User: Which surface does this 68-residue minibinder cover on its target, a DUF1566 domain-containing protein from Cytophagales?

Target: MEIGDAYQGGIIAYILQDVDPGYVAGETHGIITALEDQGFAAWGCFEGLIVGTSTAIGTGAANTIAIVNSCAEAGIAAKLCDDLVIVEYDDWYLPSKDELNKLYLNSEAIGGFGNYFYWSSSESVDGFAWEQRFNDSGQFTNVKSNASRVRAVRAF

Starting binder: MKILKAIPTEEFPDGEKYFIAIVEKDGEIGFINLSPESTPGVEIKTFEDIKKYLKENHGFDDYEKIIN

Predicted structure:
């Protein structure tokens, strides 16, 4: 089982290491990406809503649920992931800041990424959320109302 | 919200030049990517184009002159 292998509805994007949250010795856990981007979307709820998300590996699923439950705006990045169903898998989420960085680092092996800005599920401050530029590893904040690319992931 | 600066992005490997706007909201610094993909159907070539786009699409109605 290697990064880049087809597995459980997607491509293995990262395998947890002993320094990562959720690592269990003798068990293989990690992150699976969807095969394609889910599109462009705003992060959502630019004015006034603070969601209280986290940046660490392992937090993207909870972040995604928090965003969807707190922000009713249609078509937002987290909702594109939360609504996704591929074959039998419906537990897709928007990766956290640190999970997204793993996708960037392994993007050649995963495939299907462009040299674009991709949203994470991690809020920075009021009005801004974290995204990552896939051409040079740059991690930036961006206004929640701006559209950026969305690539869904799931945990295994 | 205020537009602080716009930086041209000559380093991108896709060969397209576009801008990243640096903005301030409630004392916090943020970025807005103005790539053709993020601004479909809009031609952004000048700082006046940037101001118009940000006002119309993101509600930025202030501009401060910034010396680079």

Reply: The modelled site is a patch of strands and loops mixing aromatic and polar side chains, though the starting binder has no reliable placement there. All structures and binding outcomes here are predictions, with no measurements behind them. Each design is compared with the baseline, the best so far.

User: Assess whether E28I+G30D+F31M, in the binder's third strand, damages binding.

Reply: It does; predicted binding suffers. Neither version docks convincingly, so contacts cannot explain why.

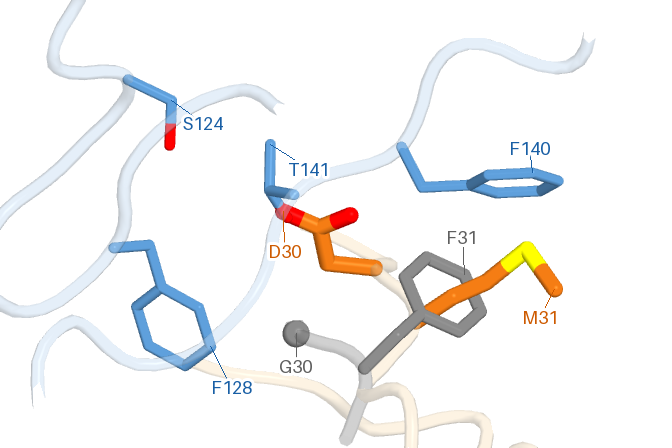
F31M and G30D near target Phe128, Phe140 and Thr141, with old side chains gray, new ones orange and target residues blue. Dashes in these pictures mark polar contacts in a single prediction; only those that persist from model to model count as bonds in the text.

User: What consequence does E28F alone have for binding?

Reply: Essentially none is predicted. The binder's position remains uncertain with either side chain.

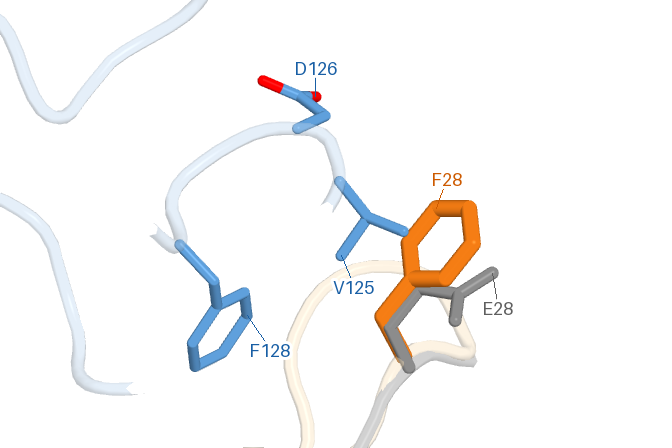
E28F beside target Val125, Asp126 and Phe128.

User: Should N33T, further along that strand, bind worse than the baseline?

Reply: No, it is expected to bind about the same, still without a settled placement.

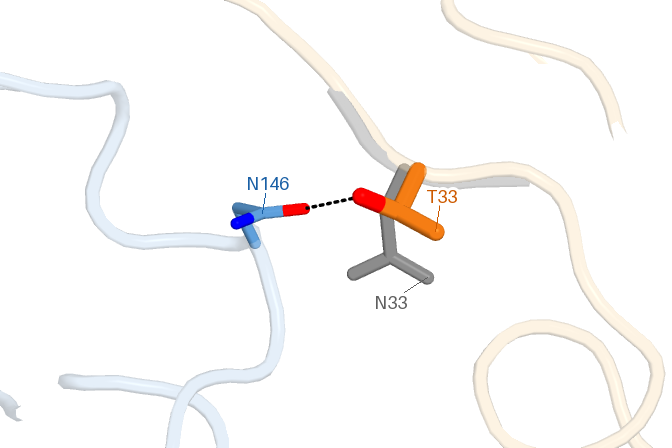
N33T near target Asn146, with the old binder laid onto the new pose.

User: Is M1F+E28D+S38N, changing two loop positions and the third strand, harmful or helpful?

Reply: Neither; it is computed to be roughly neutral. No dependable interface emerges, and the starting binder remains the baseline.

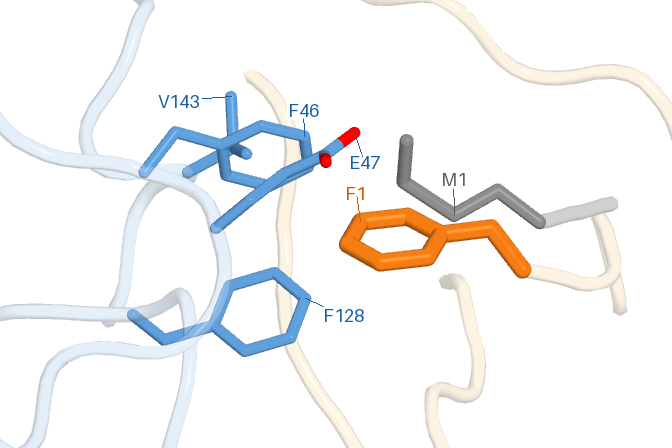
M1F with target Phe46, Glu47, Phe128 and Val143.

User: Does F31L strengthen the binder's hold?

Reply: No, predicted binding stays roughly where it was, with the docking still unresolved.

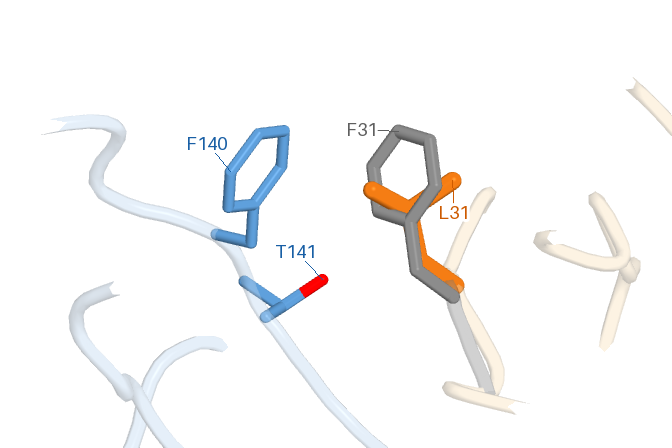
F31L beside target Phe140 and Thr141.

User: Tag G30L, at the third strand's glycine, as better, worse or tie.

Reply: Better, by a large predicted margin. The binder now adopts a definite position, with its Leu30 against target Val125, Phe128 and Thr141. Leucine probably fills a largely nonpolar patch that glycine cannot reach, and it also suits a strand better. G30L enters the baseline.

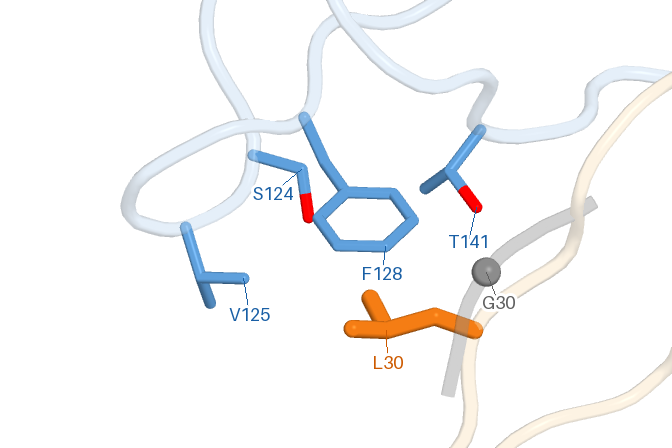
G30L among target Ser124, Val125, Phe128 and Thr141.

User: Assess whether V23R+E37D damages binding.

Reply: Binder Val23, in the second strand, grazes target Phe128, while the binder's loop residue Glu37 lies against target Phe40 and Tyr116 and forms a salt bridge with Arg149. Predicted binding suffers greatly, and the placement becomes uncertain again. Aspartate may be too short for the bridge, or arginine may crowd a nonpolar contact; their effects cannot be separated.

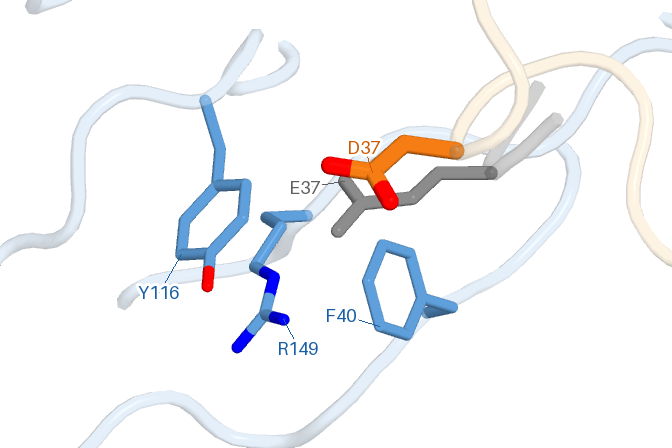
E37D with target Phe40, Tyr116 and Arg149.

User: What consequence does L30M have, where leucine meets target Val125, Phe128 and Thr141?

Reply: Predicted binding is about unchanged. Methionine touches the same residues, and binder Lys25 gains contact with target Phe128. Either hydrophobic side chain seems adequate, and leucine stays.

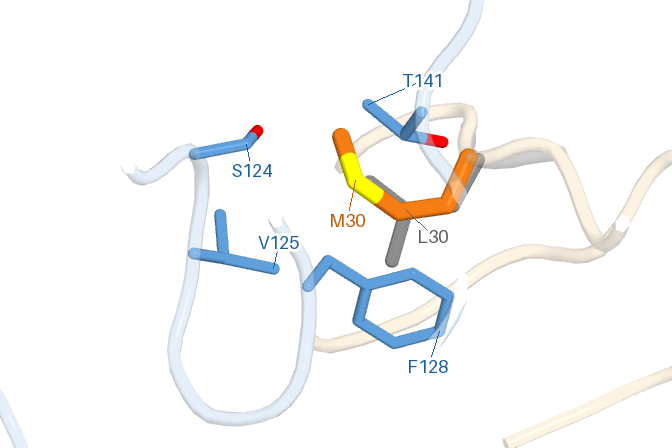
L30M among target Val125, Phe128 and Thr141.

User: Should F31H bind worse than the baseline?

Reply: Binder Phe31 rests on target Phe140, its backbone hydrogen-bonded to Thr141. The substitution is predicted to bind better. Histidine keeps both interactions and also leans on target Thr141. Elsewhere, binder Pro13 meets target Asn115, and binder Tyr18 hydrogen-bonds to target Arg133. The smaller, more polar ring may let the binder settle closer. F31H is carried forward.

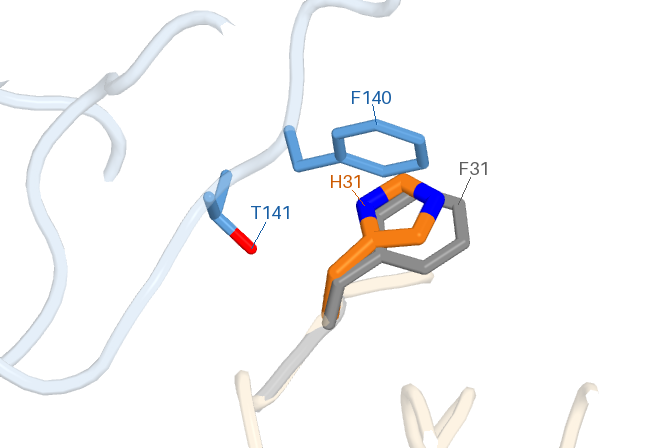
F31H beside target Phe140 and Thr141.

User: Is N33S harmful or helpful?

Reply: Binder Asn33 touches target Phe117 and Asn142, hydrogen-bonds to Glu131, and bonds through its backbone to Asn142 and Asn146. The substitution is predicted to be very harmful. Serine keeps the backbone bonds and the Phe117 contact, but loses the Glu131 bond and the Asn142 packing. Binder His31 also stops leaning on target Thr141, and binder Ser38 loses its bond to target Asn142. Serine is probably too short to support this polar network.

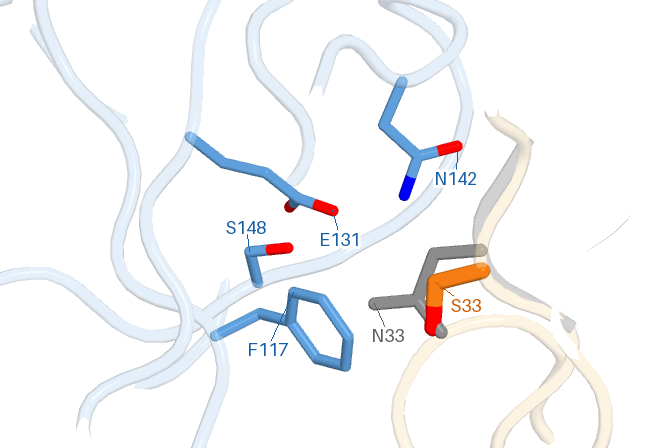
N33S with target Phe117, Glu131 and Asn142.

User: Does H31T+H58Y strengthen the binder's hold?

Reply: Binder His31 sits against target Phe140 and Thr141, and His58, in the binder's helix, against target Phe46 and Val143. Yes, the pair strengthens predicted binding. Threonine retains the Phe140 contact and adds hydrogen bonds to Thr141, while tyrosine keeps the helix's contacts and hydrogen-bonds to target Ser145 and Asn146. Either new hydroxyl could be responsible. Both substitutions join the baseline.

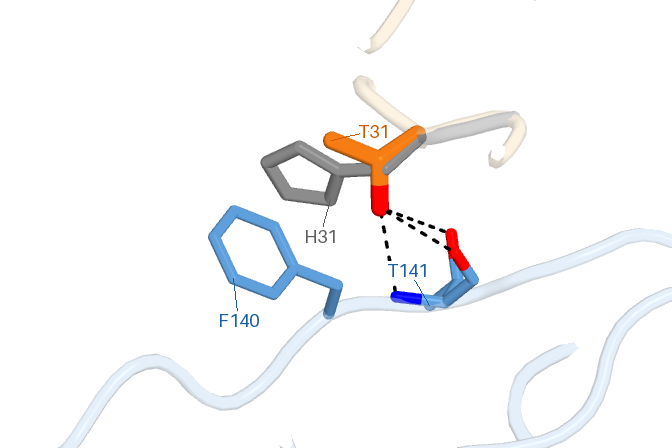
H31T beside target Phe140 and Thr141.

User: Tag T31H+N33T+S38A as better, worse or tie.

Reply: Binder Thr31 and Asn33 bond to target Thr141 and Glu131 respectively, and the binder's loop residue Ser38 bonds to target Asn142, Asn146 and Ala147. The prediction is worse. Threonine at 33 preserves the Glu131 bond but loses packing against Asn142. Histidine and alanine keep only backbone hydrogen bonds, with alanine resting on Asn146. The thinner polar network may explain the decline, though no single substitution can be blamed.

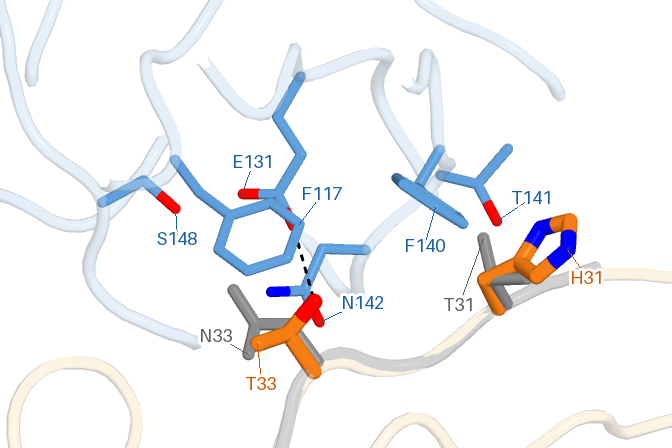
N33T and T31H with target Phe117, Glu131, Phe140, Thr141 and Asn142.

User: Assess whether N33T alone, replacing the asparagine beside target Phe117, Glu131 and Asn142, damages this baseline's binding.

Reply: It does; modelled binding suffers. Threonine bonds to target Glu131 and Asn142 and touches Phe117 and Phe140, but binder Ser38 loses its side-chain hydrogen bonds. The branched residue may shift that loop in this setting. The earlier tie came in a binder with no settled interface to disturb.

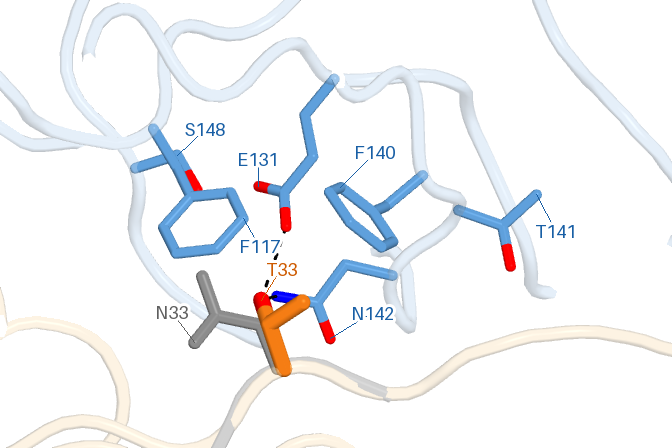
N33T among target Phe117, Glu131, Phe140 and Asn142.

User: What consequence does T31H alone have, where threonine bonds to target Thr141?

Reply: None of note is predicted. Histidine gives up the side-chain bonds but keeps the backbone bond and the contact with target Phe140. Those extra bonds appear dispensable, which suggests H58Y supplied the earlier gain. The baseline keeps Thr31.

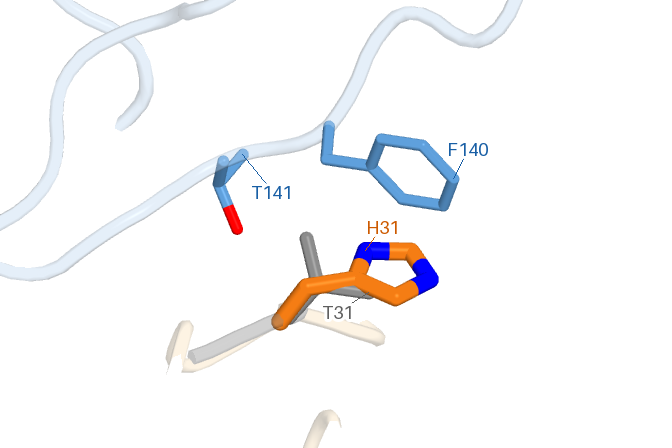
T31H beside target Phe140 and Thr141.

User: Should S38A alone, removing the hydroxyl that bonds to target Asn142, Asn146 and Ala147, bind worse?

Reply: Yes, it is predicted to bind worse than the baseline. Alanine touches target Asn146, but all of serine's hydrogen bonds disappear, including the backbone link to Ala147. Binder Asn33 also loses its packing against target Asn142. Serine probably helps seat this loop.

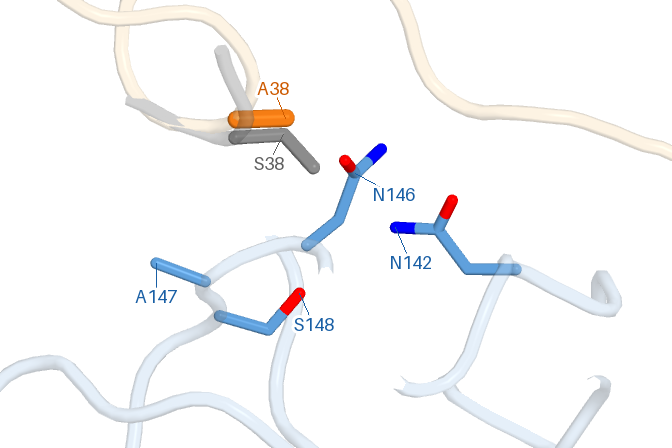
S38A with target Asn142, Asn146 and Ala147.

User: Is P8K+T31H+N33T harmful or helpful?

Reply: Binder Pro8, in the first strand, has no persistent target contact, while binder Thr31 and Asn33 bond to target Thr141 and Glu131. The combination is predicted to be helpful and becomes the baseline. The lysine makes no lasting contact either, the histidine stays on target Phe140, and the new threonine keeps the Glu131 bond. Binder Ser38 loses its side-chain bonds, but binder Lys2 gains a salt bridge with target Glu47, binder Pro13 meets target Asn135, and binder Asp14 bonds to target Tyr116.

Since T31H alone is neutral and N33T alone unfavorable, removing proline may let the first strand and nearby loop adjust. P8K is never isolated, however, so the gain belongs to the combination.

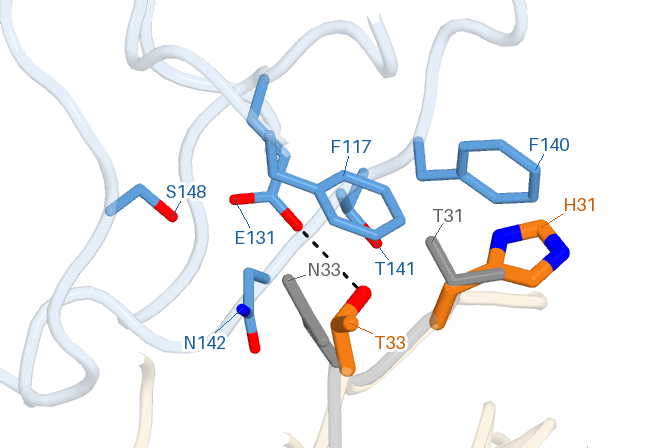
N33T and T31H with target Phe117, Glu131, Phe140, Thr141 and Asn142.

User: Which design is best overall?

Reply: That last one, P8K+G30L+F31H+N33T+H58Y relative to the start. It has a confidently modelled interface and far better predicted binding than the starting binder.

Final binder: MKILKAIKTEEFPDGEKYFIAIVEKDGEILHITLSPESTPGVEIKTFEDIKKYLKENYGFDDYEKIIN

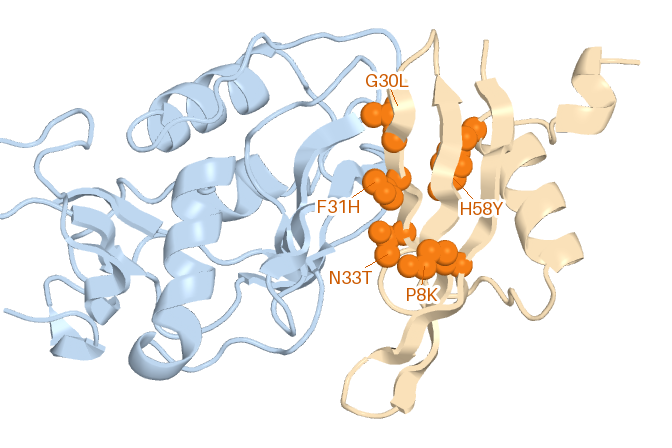
The final complex, with the target pale blue, the binder pale orange and side chains that differ from the start as orange spheres.

User: What does this target want from a binder?

Reply: The predictions favor a third strand whose backbone bonds to target Thr141, Asn142 and Asn146, anchored by leucine or methionine at binder position 30 against target Val125 and Phe128. Binder position 31 takes histidine or threonine beside target Phe140. Position 33 appears to need a polar side chain that reaches target Glu131: asparagine, or threonine when accompanied by P8K+T31H.

Around that strand, they favor binder Tyr58 against target Phe46 and Val143, with its hydroxyl reaching Asn146, and binder Ser38 beside target Ala147. They also support keeping binder Val23 and Glu37, the latter paired with target Arg149, although these two are only changed together. They disfavor glycine at binder position 30, serine at 33, alanine at 38, and N33T alone in an established interface.